The target is uL22, a protein of the large ribosomal subunit, from an unclassified member of the Elusimicrobiota. The site is a short helix and the loops beside it, and the binder is a nanobody (VHH) of 126 residues.

Target sequence: MQALAKEKFIRFAPRKVNQVLSLVRKKSVPEALSLLRFVPKSCTTMVGKTIKSAAANAGDLKGENPNLKISQAWVGVGPVLKRMRAHAMGRGSQYKRKTCHLTVVVSDGRN

Starting nanobody: DVQLVESGGGLVQAGGSLRVSCAASGRTFSIPAMGWFRQAPGKEREFVAAIYLGTGTTYYADSVKGRFTISRDSAKNTVYLQMNSLKPEDTAVYYCAAQDLLRSSNIYREEDYAYWGQGTQVTVSS

Backbone model:
């Protein structure tokens, strides 16, 4: 059994999300969801949601099957969003917001 | 590293209740799960119950489902096993065990637990 979930246009830099992914790769779904509760990064909620979605697509609706493992997880670079910051006299300044696309694959190790 | 200390074992009559505790100390931030195993005289050590500390998700051996409850107190880094409706076949040394974040693991397999306590004796008299 293998299933996946994707979250697109995540408003976090790819590097920040990948740091969290390095903690959960090759873990079982329930183990990964448990350890994410101790990680104090803002993107952990989104990573946990994506893991639960992948598990649900594999039939594990509560993310409690200890035989289901995160076999792959990666981020793709998303669009860079350019934002304008307003200033007095109507002049703006520009800043950039990186985005990413997250994919999580879960597997029970069976074909 | 991580130290686990069990307490609360003892002698109890069949049908009775007992609660055992396991306190974790040391590098507890690396512990995603804790569990209980037991070994009766002349038998192999067997899985009893486990809990994921971040989510509270619990797992039980079939032989204890409905009678035993594992729980946690995250403020004290302590895990409890409430044992109700005890039977003479529950007589064993009960070991607390913890998994390590750095090793992928099966919650049911004793080989996948990195840290172990000294054990506490539970004796159920008929």

Numbering runs sequentially along each chain and follows no antibody scheme. The target's helix presents P30, E31, L33, S34, L35, R37 and F38, while its loops supply K26, K27, S28, E64 and P66. All three of the nanobody's binding loops, CDR1 to CDR3, reach this surface, and every mutation is in the nanobody. All structures and outcomes here come from prediction, and none has been measured.

What does S105N do in CDR3, where the serine only grazes the target's E31?

Prediction: The modelled interface improves over the start, and S105N is carried forward. N105 rests against E31 and hydrogen bonds to it, probably because the longer side chain brings an amide donor within reach of the glutamate.

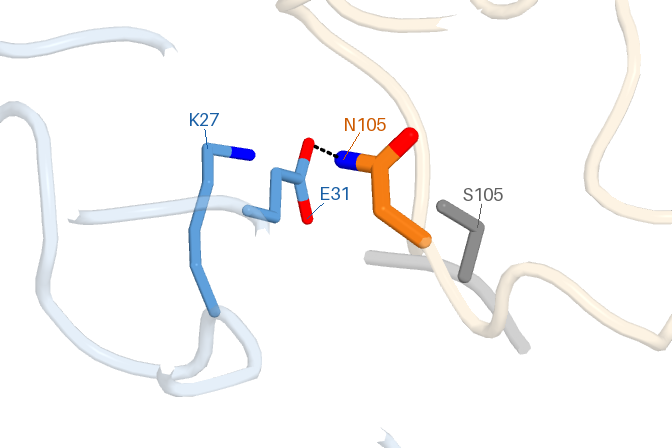
S105N beside target K27 and E31, with the old side chain gray, the new one orange and target residues blue. Throughout, dashed lines are the polar contacts of just the one model drawn; only those that persist from model to model count as bonds in the text.

What happens with Y59K and N105R together? Y59 in CDR2 contacts target P30, E64 and P66 and hydrogen bonds to the E64 backbone, while N105 bonds to target E31.

Prediction: Binding is expected to weaken sharply, and the nanobody cannot be placed reliably. Positive charges near glutamates look attractive, but may not repay the loss of a fitted ring and amide.

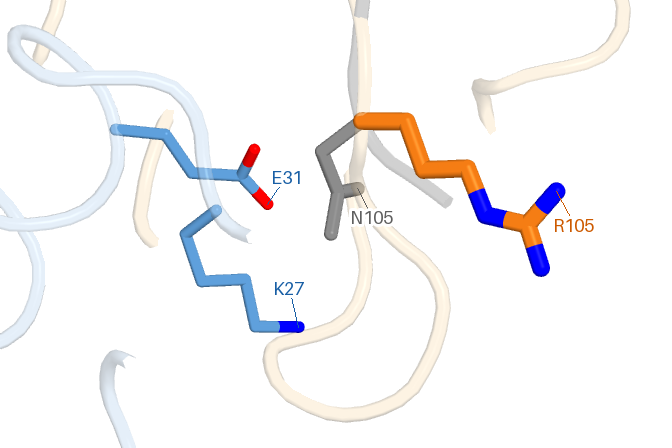
N105R with target K27 and E31.

How does CDR2 respond to Y52T with T55N? Y52 lies against target P30, E31 and S34, and T55 against L33, S34 and R37.

Prediction: The variant is far inferior by the score to the best design so far, and its position on the target is uncertain. A smaller residue at 52 and a more polar one at 55 could each reduce packing along the helix.

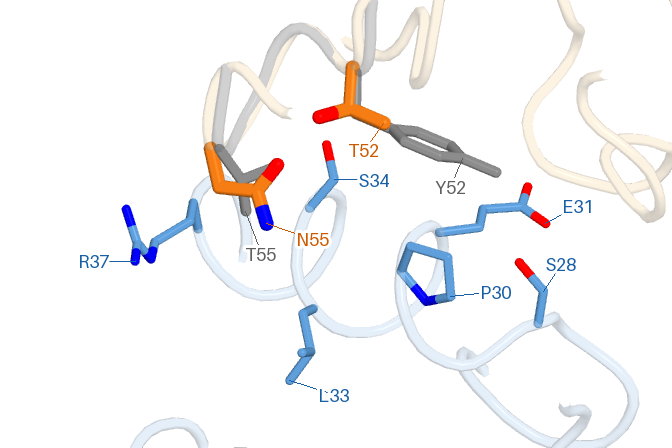
Y52T and T55N laid onto the earlier pose, near target P30, E31, L33 and S34.

What follows from T57I and Y59W? Both original residues touch target E64, and Y59 also meets P30 and P66.

Prediction: The modelled interface deteriorates badly, leaving no dependable arrangement. Tryptophan lacks the hydroxyl that probably bonds to the E64 backbone, though isoleucine beside that charged residue may share the blame.

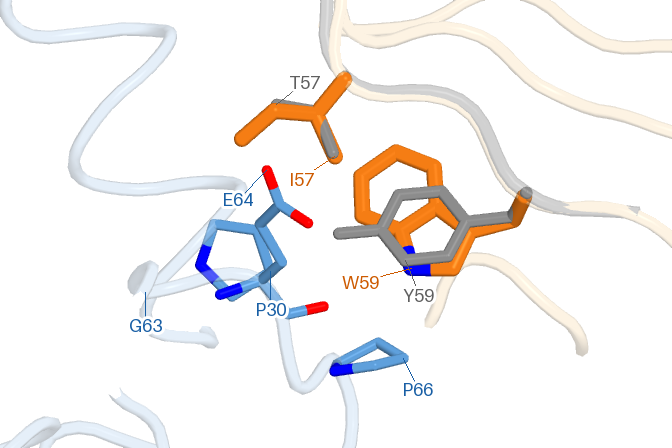
T57I and Y59W on the earlier pose, with target P30, E64 and P66.

What about P32S with G54R? P32 in CDR1 brushes target E31 and S34, and the G54 backbone hydrogen bonds to S34.

Prediction: The pair is predicted to weaken binding greatly, and no clear binding mode emerges. Arginine may crowd the helix where glycine sits close, or serine may loosen a loop that proline stiffens.

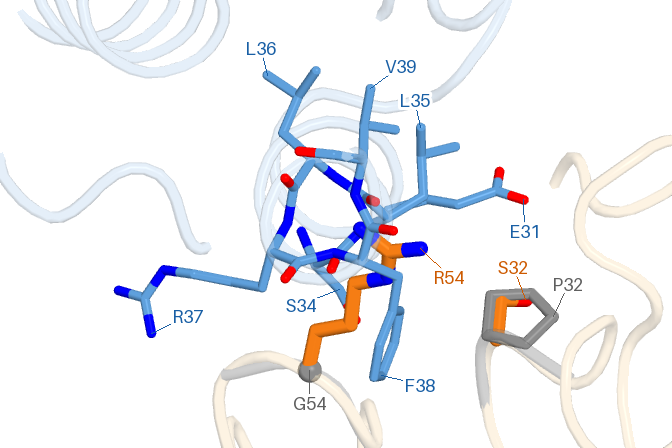
P32S and G54R on the earlier pose, near target E31, S34, R37 and F38.

How does L101R fare in CDR3? The leucine touches target L35, and its backbone hydrogen bonds to target K27.

Prediction: By the score it is far inferior, with no trustworthy placement. A likely reason is that arginine gives up a nonpolar pairing of leucines and brings positive charge near K27.

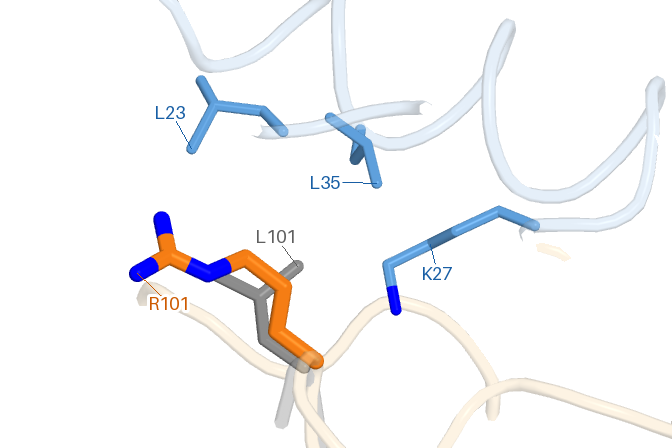
L101R on the earlier pose, with target L23, K27 and L35.

What if T55S is combined with L101F? T55 meets target L33, S34 and R37, while L101 sits by K27 and L35.

Prediction: The modelled interface deteriorates severely, and the docking becomes uncertain. Both mutations keep the general chemistry, so shape may matter: serine drops a methyl group, and phenylalanine adds a rigid ring.

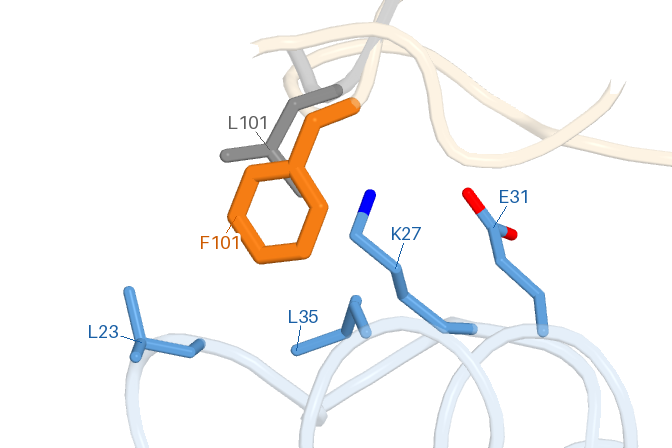
L101F on the earlier pose, among target L23, K27, E31 and L35.

What comes of Y52R with N106S? Y52 covers target P30, E31 and S34, whereas N106 in CDR3 hardly reaches target N67.

Prediction: Computed binding weakens greatly, without a convincing complex. Losing the tyrosine is the likelier cause, given its closer contact, but the two mutations are not separated.

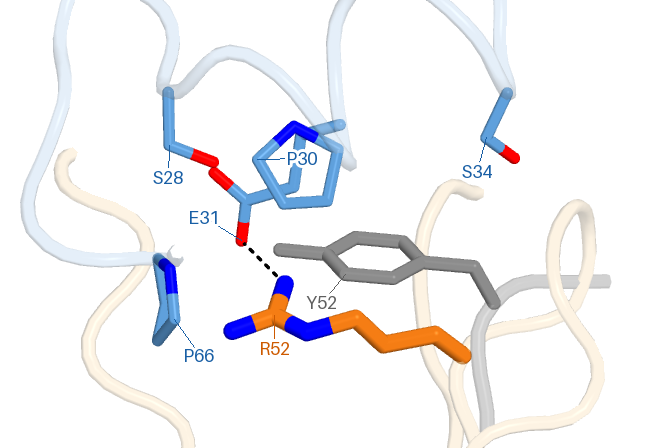
Y52R near target P30, E31 and S34.

What is the effect of N105D, at the asparagine that hydrogen bonds to target E31?

Prediction: This variant is far inferior by the score and finds no reliable seat. Aspartate has nearly the same shape, but swaps a hydrogen bond donor for a negative charge that probably repels E31.

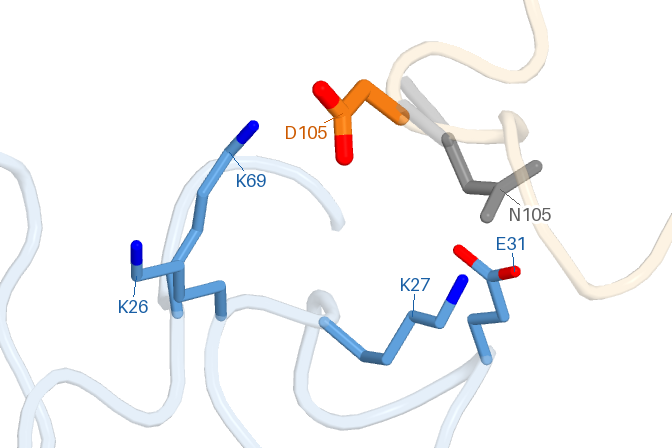
N105D with target K26, K27, E31 and K69.

How does Y52E play out, replacing the ring that lies over target P30, E31 and S34?

Prediction: It is predicted to weaken binding markedly, and the orientation is left in doubt. Glutamate offers no flat face to P30, and its charge may also conflict with E31.

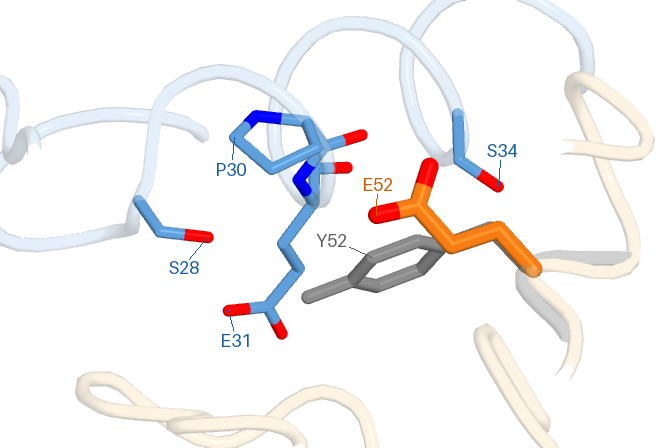
Y52E on the earlier pose, with target S28, P30, E31 and S34.

What does G54S do, given that the glycine backbone hydrogen bonds to target S34?

Prediction: The modelled interface deteriorates sharply, and no credible fit remains. Even a small side chain may obstruct the approach to the helix, or the loop may need backbone angles that glycine adopts most easily.

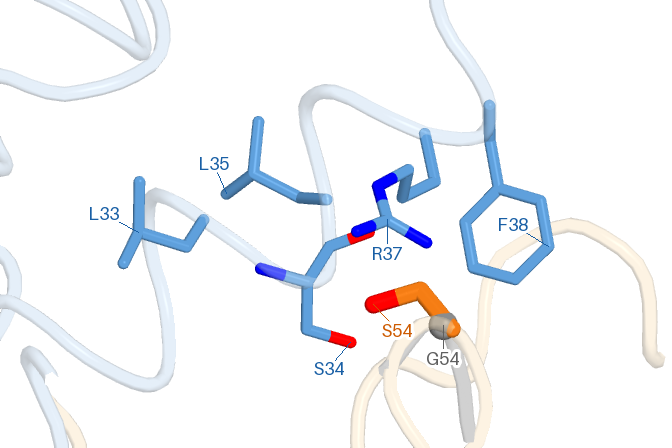
G54S on the earlier pose, near target S34, R37 and F38.

What happens with S104R in CDR3, where the serine makes only glancing contact with target K69?

Prediction: The variant is superior by the score, so S104R joins S105N in the best design so far. R104 has no consistent partner on the target, and the binder's L101 loses its contact with target L35. The contacts do not explain this gain.

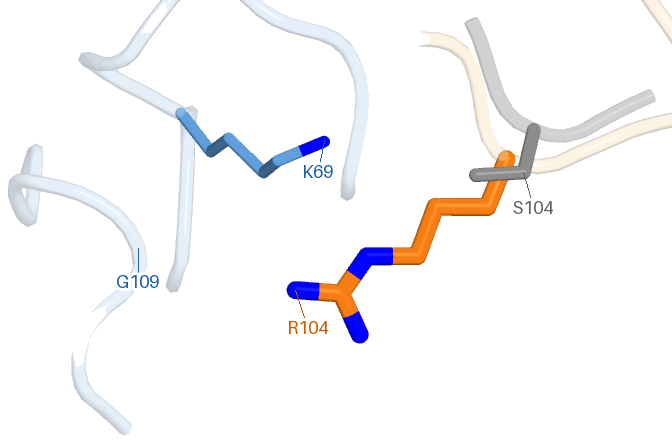
S104R with target K69 and G109.

How do P32H and Y59L act together? P32 now rests against target E31, while Y59 touches E64 and P66 and bonds to the E64 backbone.

Prediction: Binding is predicted to weaken greatly, with no settled placement. A leucine side chain cannot replace tyrosine's hydrogen bond, and histidine may be too bulky at 32.

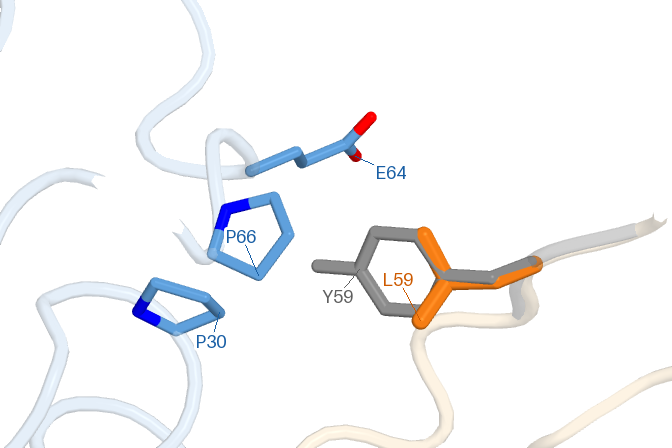
Y59L on the earlier pose, with target P30, E64 and P66.

What about Y59R with Y108W? Both tyrosines contact target P66, Y108 doing so from CDR3, and Y59 also bonds to target E64.

Prediction: The result is far inferior by the score, and its geometry is unreliable. Proline often pairs well with aromatic rings, and removing one while enlarging the other may spoil the fit around P66.

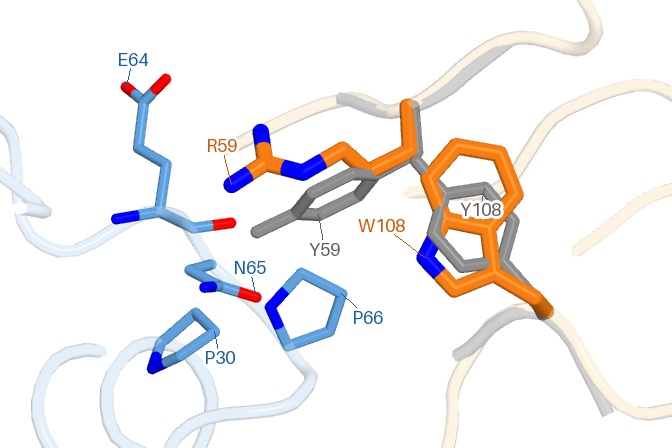
Y59R and Y108W on the earlier pose, near target E64, N65 and P66.

What follows from P32N with T55I? P32 touches target E31, and T55 lies against target L33 and S34.

Prediction: The modelled interface improves greatly, and both mutations are carried forward. N32 hydrogen bonds to target S34 and to the backbone of E31 and L35, nestling against S34 and L35. I55 keeps the threonine's contacts and also reaches target P30. CDR3 gains too: R104 meets target K26, and the backbones of R103 and N105 bond to target K27 and E31, respectively. The amide plausibly anchors the helix while isoleucine covers its nonpolar patch, but neither can be credited alone.

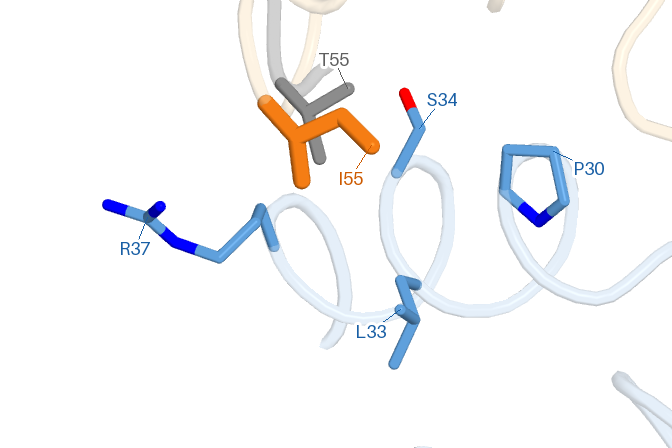
T55I with target P30, L33, S34 and R37.

In this setting, what does Y52K do? The tyrosine still contacts target P30, E31 and S34.

Prediction: It is expected to weaken binding severely, and yields no well-defined complex. Any attraction between lysine and E31 apparently fails to make up for the ring's broad surface.

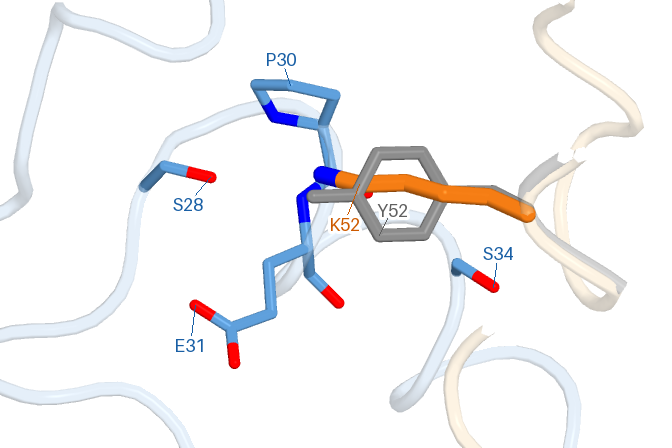
Y52K on the earlier pose, near target P30, E31 and S34.

And Y52L, which offers a nonpolar side chain to the same target residues?

Prediction: The variant is far inferior by the score and cannot be positioned with confidence. Nonpolar character alone seems insufficient, suggesting that tyrosine's flat shape, reach or hydroxyl matters.

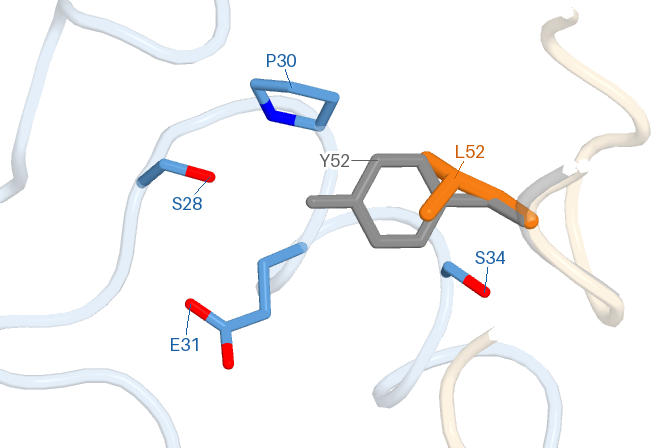
Y52L on the earlier pose, beside target P30, E31 and S34.

What results from I55G, at the isoleucine spanning target P30, L33 and S34?

Prediction: The modelled interface deteriorates greatly. G55 merely skims target S34 and R37, and the contacts with P30 and L33 disappear. Lost nonpolar packing is the probable cause, perhaps with added loop flexibility.

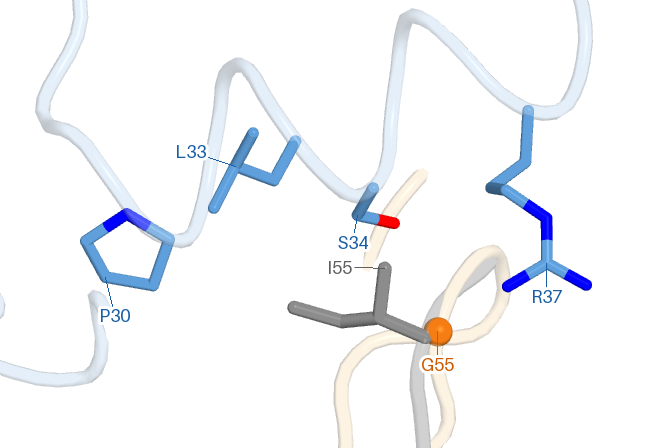
I55G with target P30, L33, S34 and R37.

How do Y52N and L53N fare in CDR2? Y52 lies across target P30, E31 and S34, while L53 lightly contacts S34 and F38.

Prediction: Together they are predicted to weaken binding sharply, leaving the docking unresolved. Loss of the ring would fit the other results at 52, although L53N may contribute.

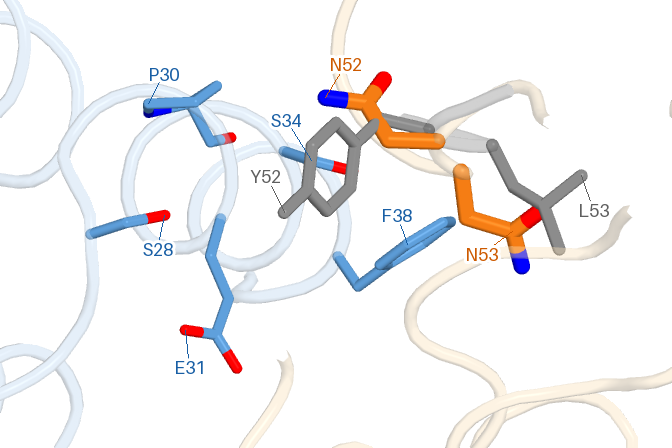
Y52N and L53N on the earlier pose, near target P30, E31, S34 and F38.

The best design overall carries P32N, T55I, S104R and N105 from the S105N mutation. It is far superior to the start by the score, and its interface is predicted with confidence.

Final nanobody: DVQLVESGGGLVQAGGSLRVSCAASGRTFSINAMGWFRQAPGKEREFVAAIYLGIGTTYYADSVKGRFTISRDSAKNTVYLQMNSLKPEDTAVYYCAAQDLLRRNNIYREEDYAYWGQGTQVTVSS

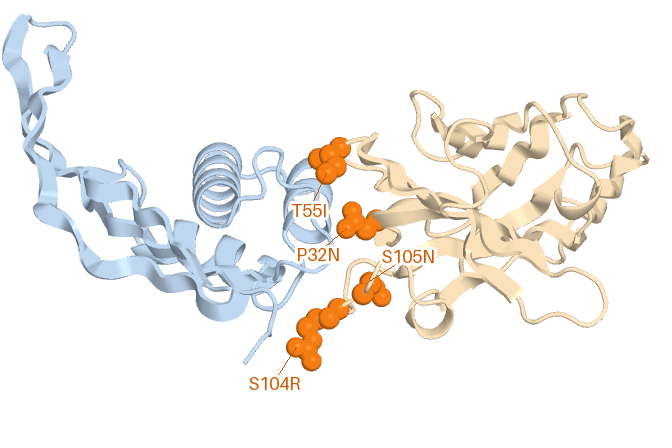
The final complex, with the target pale blue, the binder pale orange and side chains that differ from the start as orange spheres.

The predictions favor a binder that meets the target's helix with both close packing and neutral hydrogen bond donors. For packing, that means tyrosine at 52 over target P30, E31 and S34, glycine at 54 next to S34, isoleucine at 55 against P30 and L33, and leucine at 101 against L35. For hydrogen bonding, it means asparagine at 105 for target E31 and asparagine at 32 for S34 and the helix backbone, though the gain at 32 is seen only alongside T55I.

Around the helix, the favored design holds target K27 through the CDR3 backbone and places R104 by target K26, although that arginine's original benefit is unexplained. The binder's T57 and Y59 meet target E64, while Y59, I107 and Y108 gather around P66. Keeping these looks prudent, with the caveat that 57, 59 and 108 are changed only in paired mutations and 107 is untested.

The predictions disfavor replacing the ring at 52, adding a side chain at 54, removing the one at 55, and placing arginine at 101 or aspartate at 105. They also give no support to trading a well-fitted residue for a positive charge simply because a target glutamate lies nearby.